# Fitting a nanobody to a charged strand surface

How does a binder grip a surface where greasy side chains sit right beside charged ones? That is the problem on this face of the phage head closure protein from Clostridium botulinum. Its strands display valine, isoleucine and leucine among glutamates and lysines, with an acidic loop alongside. Covering the nonpolar groups can also strip water from their polar neighbours, which then need new partners.

The target sequence: MQNKKQVMQQLARTKNKRIEIIITTENATDEDGFATGEDETVVKTVYANVRSLRGKEFYQASQGQAQDDKIFYINYFEGLTSKDQIKYKGELYNIVAPPTNIDEANKEYEIRARLVKSSG

The starting nanobody: QVQLVESGGGLVQAGGSLRLSCAASGFTFSKLLMAWYRQAPGKQRELVAAISYRGRTDYADFVKGRFTISRGNAKNTVYLQMNSLSVEDTAVYYCATYQKISSTTRELYWGQGTQVTVSS

Predicted complex (target, then binder):
Amino acid sequence: MQNKKQVMQQLARTKNKRIEIIITTENATDEDGFATGEDETVVKTVYANVRSLRGKEFYQASQGQAQDDKIFYINYFEGLTSKDQIKYKGELYNIVAPPTNIDEANKEYEIRARLVKSSG
Amino acid sequence: QVQLVESGGGLVQAGGSLRLSCAASGFTFSKLLMAWYRQAPGKQRELVAAISYRGRTDYADFVKGRFTISRGNAKNTVYLQMNSLSVEDTAVYYCATYQKISSTTRELYWGQGTQVTVSS
């Protein structure tokens, strides 16, 4: 009767938008594990599903002037935090809540992010 | 004042090579993530390559080993060696840096860009 694999595949989010995760490690360590006293910033390019808020989410967010937030879904990798940033379509976004490891399954993050005005 | 200055663009035959350079000045932090982006007509600006101050690199999938990002010793200078160029690489190439200006504030700075045109 049902093909559960096909249904699960139809529910999977299509990740066709290239984005950049900007990861900053404070007081980074060197190859030998010693603290350097300096931050290190790296970029990790990933594919994402990107959506706007809608319906109840939009209404609730508009009460705090956050209706233009975006939701990013990316494949899991260890170490993503709310201190990291996203670059999408030339614009920089701050992660505004701790990324959600969906179902604690280590498969997919849900990330709410807010546009930051860039200089220059 | 913050400045990023690109050089090395130009006209090149398909299959040829170019080396782009970018110098950063006026930044209050000496240890920067440096990156190259490109924008073809009618397309969004996209990451080509990035390098941390410690030399950790990230490349876009379309690079396919043809380009190499590197940085000058003890300098805020970054290079992009582009080999095996094709018409699809025709774009304005921008140098960029991600700068942490406070514990909660980060800025992304862009250069003016340098044109790369690949003819068949």

Every structure and binding outcome here comes from computation, not experiment. Numbering is sequential along each chain, with no antibody scheme, and residues belong to the nanobody unless marked as the target's.

At the start, the CDR2 loop lies along the target's E40 to T45, with L33 of CDR1 beside it. CDR3 reaches the target's I22, Q85, K87 and L92, while framework residues meet its R18 and E20. Each candidate is compared with the parent sequence, the best design so far.

## Y53S

Would you estimate that Y53S strengthens, weakens or preserves binding?

Result: Strengthens, by this estimate.

In CDR2, Y53 rests against the target's E40, whereas serine only grazes its D39 and E40. Nearby, S52 gains contact with target V42, and R54 loses its salt bridge to target E40. The ring appears dispensable, though these contacts do not clearly explain the gain. Y53S joins the parent sequence.

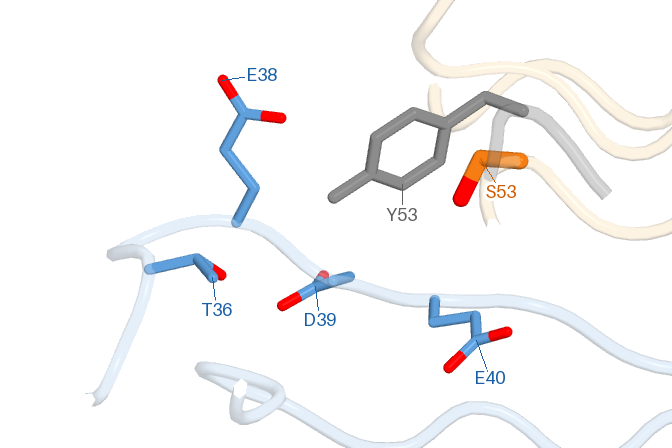
Y53S beside target T36, E38, D39 and E40, with the old side chain gray, the new one orange and target residues blue. Here and below, any dashes link polar atoms that lie close in one sampled model; the text counts only contacts that most of the models share.

## K31L+R56K+K100D

Is this binder improved by K31L+R56K+K100D?

Result: It appears not; predicted binding worsens sharply.

K31, R56 and K100, one from each CDR, form salt bridges with the target's E38, E40 and D39, respectively. The candidate cannot be placed reliably. Removing two positive charges and adding a negative one beside this acidic stretch is a plausible cause, but no substitution is tested alone.

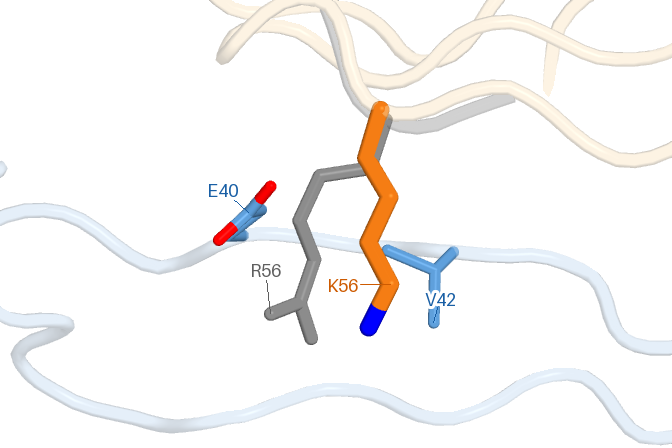
R56K near target E40 and V42, overlaid on the earlier design's pose.

## S52V

Is the S52V variant a stronger predicted binder than the parent sequence?

Result: No, it is modelled as far weaker.

S52 in CDR2 hydrogen-bonds to the target's E40 and nestles against its E40 and V42. Valine removes the hydroxyl and adds a branch, and no convincing complex emerges. Either change could be responsible.

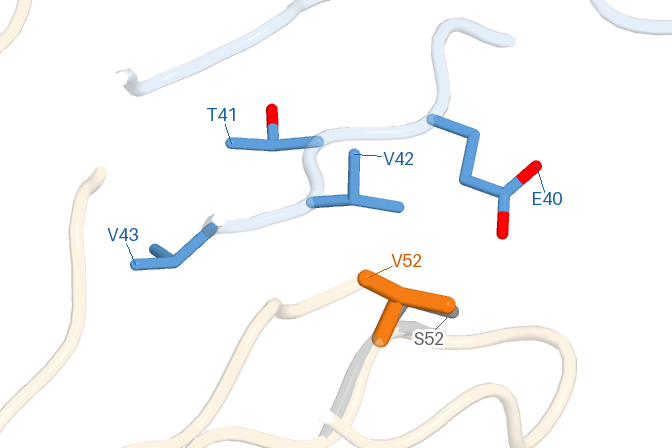
S52V near target E40 through V43, overlaid on the earlier design's pose.

## S52T

Is the S52T variant worth pursuing for binding?

Result: No, it is expected to bind much worse.

Threonine keeps a hydroxyl that could serve the target's E40, yet it too leaves the binding geometry unresolved. Like valine, it branches next to the backbone, suggesting that this position has little room beyond a serine.

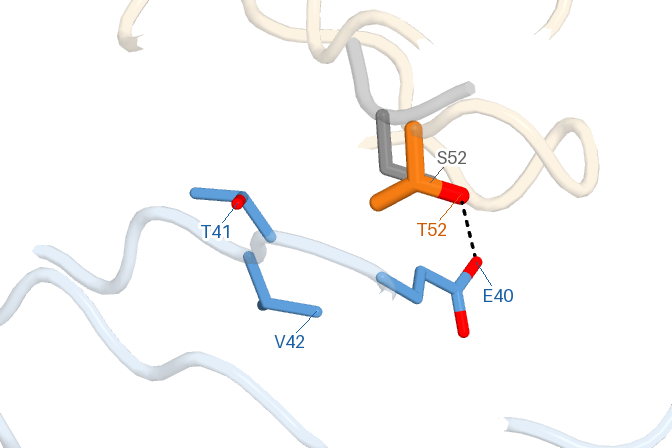
S52T with target E40, T41 and V42.

## L33I+S53Y+R54S

Does L33I+S53Y+R54S strengthen, weaken or preserve predicted binding?

Result: Weakens it greatly, by this estimate.

In the parent sequence, L33 spans the target's T41, V42 and V43, while R54 leans on its E40. The candidate reshapes the first, shortens the second and restores the less favored tyrosine at 53. It has no dependable placement, and the blame cannot be divided.

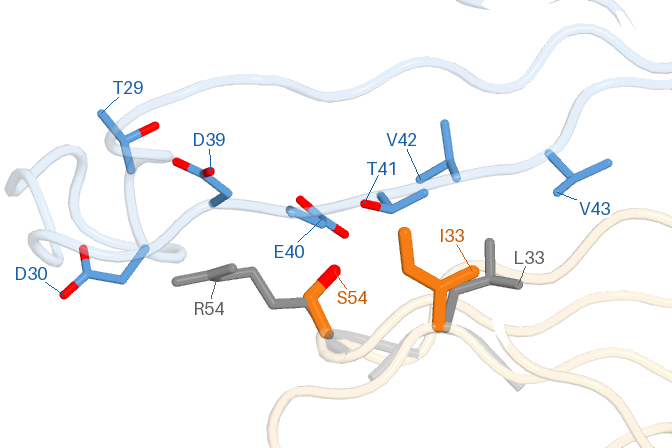
L33I and R54S near target T29, D30 and D39 through V43, overlaid on the earlier design's pose.

## S52P

Does S52P improve this binder?

Result: It appears not; computed binding falls steeply.

Proline cannot supply serine's hydrogen bond to the target's E40, and its ring constrains the backbone. No credible complex is found, again suggesting that CDR2 needs something small and polar here.

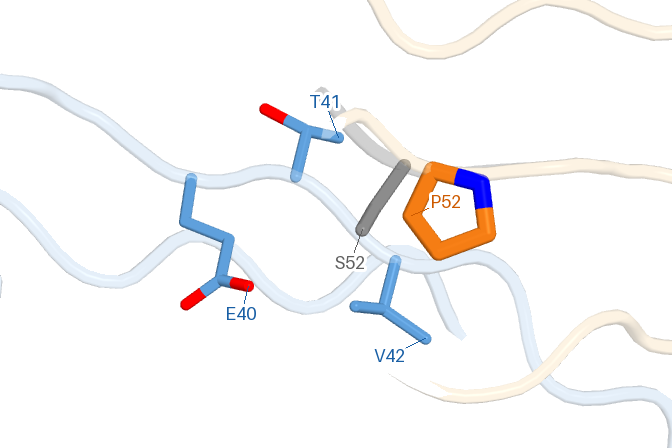
S52P with target E40, T41 and V42.

## D58V

Is the D58V variant predicted to bind more strongly than the parent sequence?

Result: No, far more weakly in the model.

D58 in CDR2 touches the target's V43 and K44 and hydrogen-bonds to both the backbone and side chain of its T45. With valine, the nanobody has no clear placement. A likely reason is that a hydrocarbon side chain offers this strand no hydrogen-bonding partner.

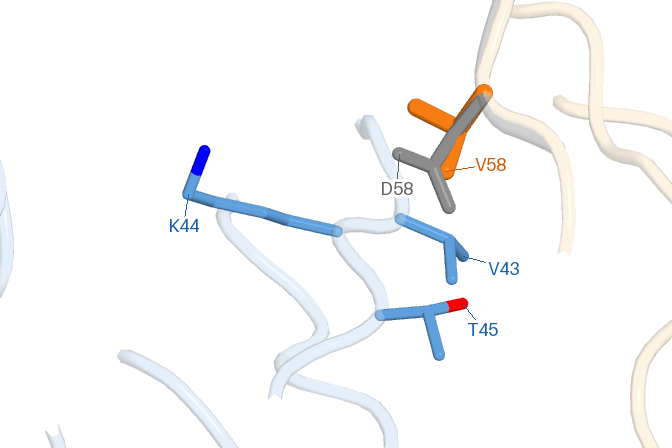
D58V near target V43, K44 and T45, overlaid on the earlier design's pose.

## R56K+D58T+R106H

Is R56K+D58T+R106H worth pursuing?

Result: Not for binding; the prediction is about unchanged.

K56 keeps the salt bridge to target E40. T58 gives up the bonds to target T45 but finds the backbone of target V43. In CDR3, H106 retains arginine's hydrogen bond to target T24 and adds others to target T41 and Q85. Gains and losses may cancel, and the parent sequence stays.

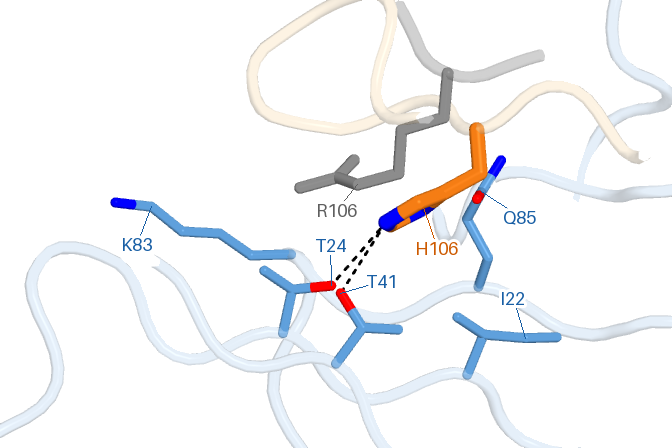
R106H with target I22, T24, T41, K83 and Q85.

## K31N+R54K+Y98I

What is your estimate for K31N+R54K+Y98I: stronger, weaker or preserved binding?

Result: Much weaker, by this estimate.

Asparagine removes the charge that K31 pairs with target E38, and lysine replaces the arginine resting on target E40. In CDR3, isoleucine replaces the ring covering target I22 and L92. The model cannot settle on a complex, and any of the three could matter.

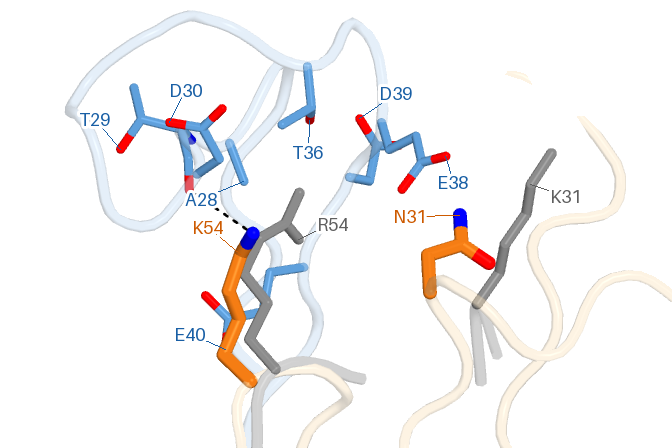
R54K and K31N with nearby target residues, including D30, E38 and E40.

## R106L

Is this binder improved by R106L?

Result: It appears so; predicted binding strengthens.

R106 touches and hydrogen-bonds to the target's T24. L106 gives that up, and its backbone bonds to the target's Q85. An uncharged side chain may be cheaper to withdraw from water here, although the contacts alone do not establish why it helps. R106L is carried forward.

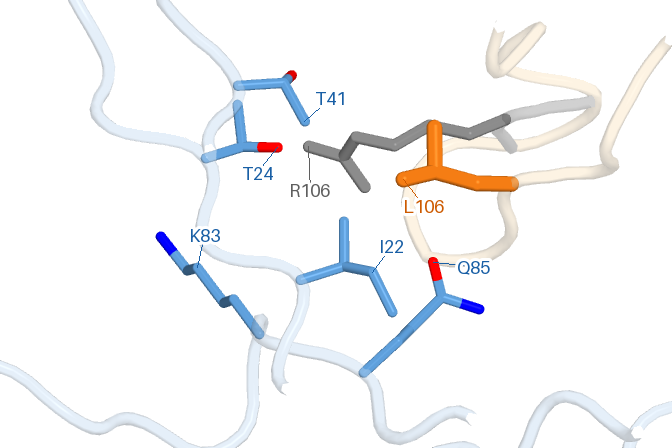
R106L with target I22, T24, T41, K83 and Q85.

## R54K+R56Y+D58F

Is R54K+R56Y+D58F a stronger modelled binder than the parent sequence?

Result: No, it is predicted to be far weaker.

This candidate alters the residue lying against target D30 and E40, removes R56's charge from beside target E40, and takes away the group that bonds D58 to target T45. No trustworthy arrangement results, perhaps because CDR2 loses two polar anchors at once.

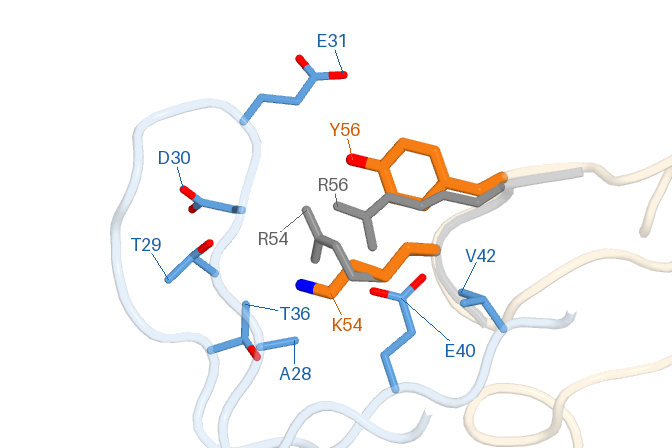
R54K and R56Y near target D30, E40 and V42, overlaid on the earlier design's pose.

## L33A

Is the L33A variant worth pursuing for binding?

Result: No, it is computed to bind much worse.

L33 covers the target's T41, V42 and V43. Alanine's lone methyl group probably leaves a gap over this largely nonpolar patch, and the model finds no reliable fit.

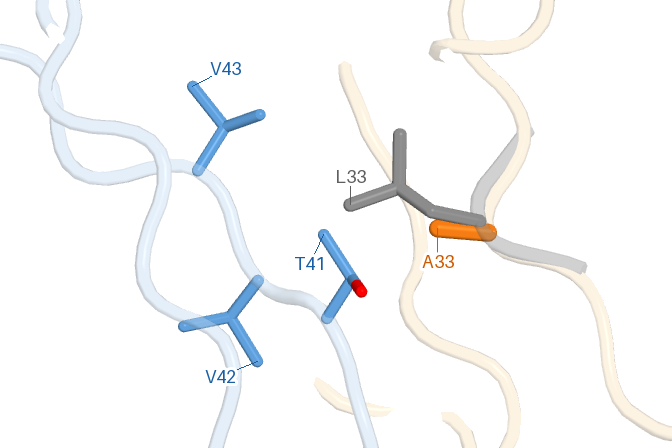
L33A near target T41, V42 and V43, overlaid on the earlier design's pose.

## R54F

Would you expect R54F to strengthen, weaken or preserve binding?

Result: Roughly preserves it, by this estimate.

R54 contacts the target's D30 and E40 without a salt bridge. Phenylalanine lies against its A28, T36, E38 and E40 instead. Position 54 therefore seems not to need a charge, but the parent sequence keeps arginine.

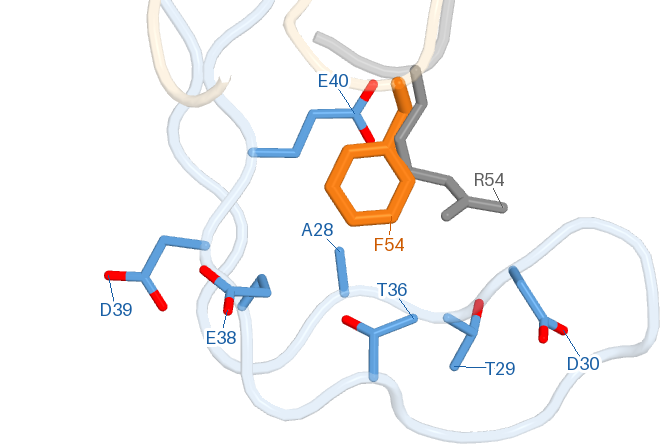
R54F with nearby target residues, including A28, D30, T36, E38 and E40.

## Y98R

Does Y98R improve this binder?

Result: It appears not; modelled binding is far worse.

Y98 sits on the target's I22 and L92, and arginine leaves the complex undefined. A flexible, positive side chain is probably a poor substitute for a ring on these nonpolar residues, especially with target K87 nearby.

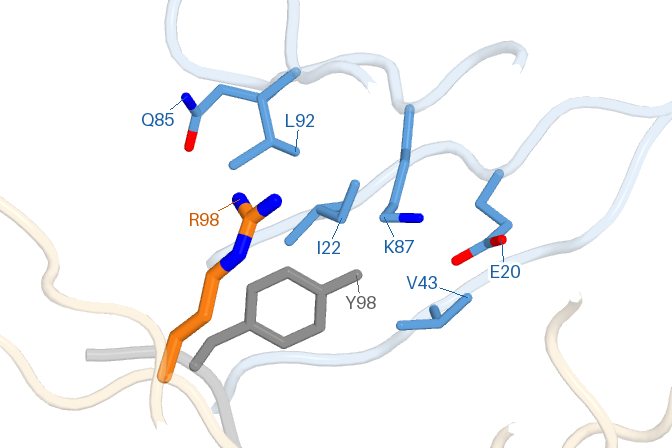
Y98R near target I22, K87 and L92, overlaid on the earlier design's pose.

## K31Y

Is the K31Y variant a stronger predicted binder than the parent sequence?

Result: No, it is computed to be weaker.

Lysine and tyrosine both touch the target's E38, and neither forms a salt bridge in this background, so the contacts do not explain the drop. Lysine may offer longer-range attraction to the acidic loop.

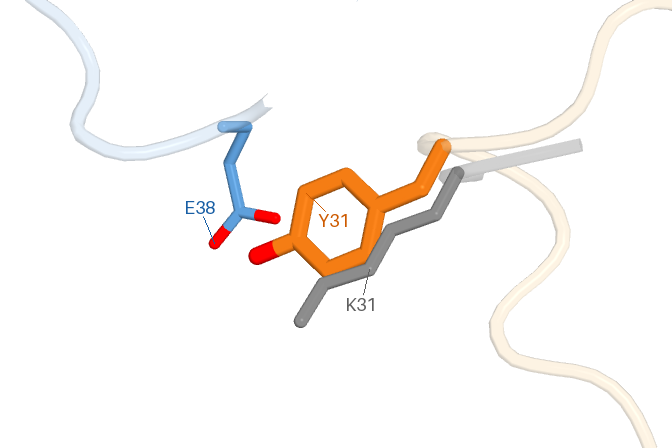
K31Y with target E38.

## D58Y+E107D+L108E

Is D58Y+E107D+L108E worth pursuing for binding?

Result: Yes, it is predicted to bind far better.

Where D58 touches target V43 and bonds to target T45, Y58 lies along the target's K44 and T45 and bonds to the latter's backbone. In CDR3, E108 turns leucine's simple contact with target K87 into a salt bridge. Position 107 goes from marginal contact to nothing persistent.

A broad ring that still hydrogen-bonds and a new charge pair are both plausible contributors, but neither is isolated. All three substitutions enter the parent sequence.

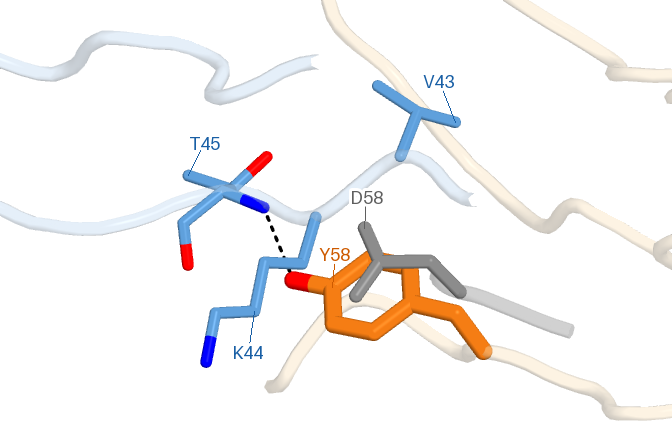
D58Y with target V43, K44 and T45.

## R54Q+Y98S+K100R

By your estimate, does R54Q+Y98S+K100R strengthen, weaken or preserve binding?

Result: Weakens, according to the prediction.

The nanobody shifts on the target. Q54 loses arginine's contacts with target D30 and E40. Y98's contact with target I22 and hydrogen bond to target K87 give way to bonds between S98 and target T41, while R100 gains a salt bridge to target D39.

Meanwhile, L33 slips off target T41 and V43, and Y37 loses its bond to target E20. The new polar contacts apparently fail to repay these losses, and the parent sequence stays.

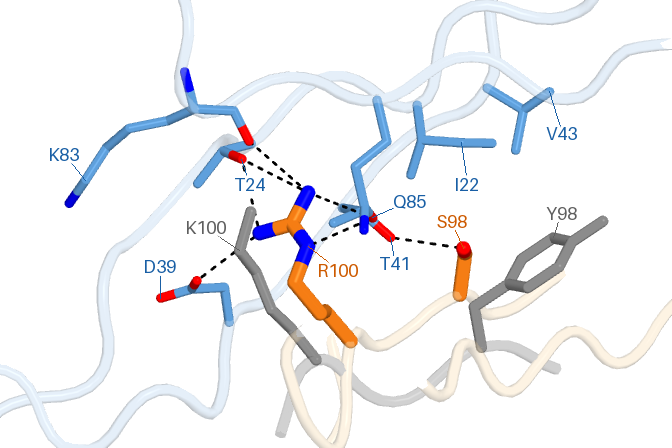
K100R and Y98S with nearby target residues, including I22, T24, D39 and T41.

## L33A in the updated parent sequence

Is the binder improved by L33A now that it carries D58Y+E107D+L108E?

Result: It appears not; predicted binding again worsens greatly.

L33 still spans the target's T41, V42 and V43, and trimming it again leaves no convincing complex. The gains elsewhere do not seem to replace this packing.

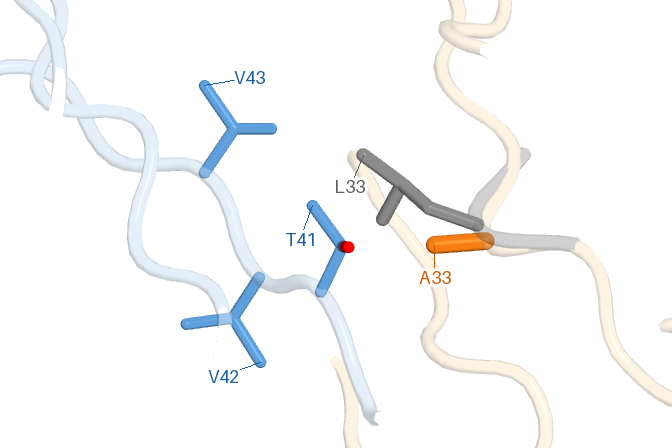
L33A beside target T41, V42 and V43, overlaid on the earlier design's pose.

## Y53S+D58Y+R106L+E107D+L108E

The best design of the series carries these five substitutions. Its predicted binding is far better than the start's, and its interface is modelled with confidence.

Its sequence: QVQLVESGGGLVQAGGSLRLSCAASGFTFSKLLMAWYRQAPGKQRELVAAISSRGRTYYADFVKGRFTISRGNAKNTVYLQMNSLSVEDTAVYYCATYQKISSTTLDEYWGQGTQVTVSS

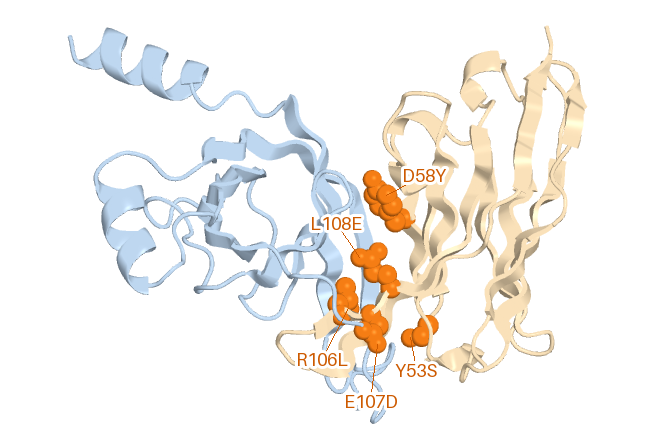
The whole final complex, with the target pale blue, the binder pale orange and side chains that differ from the start as orange spheres.

## What this target wants from a binder

Along the target's E40 to T45 strand, the predictions favor close packing with polar partners. That means leucine at 33 over target T41 to V43, serine at 52 and a positive residue at 56 for target E40, and a hydrogen-bonding side chain at 58, tyrosine in the best combination. Serine is preferred to tyrosine at 53, as is lysine at 31, while 54 accepts arginine or phenylalanine.

On the neighbouring strands, the favored design covers target I22 with Y98 and L106, and meets target K87 with Y98's hydroxyl and E108's charge. Framework Y37 and E46 pair with target E20 and R18, though neither is varied here.

The predictions argue against shrinking 33 to alanine, placing a branched residue or proline at 52, making 58 purely nonpolar, or putting arginine at 98. They also caution against adding hydrogen bonds at the cost of pulling the nanobody off its nonpolar footing.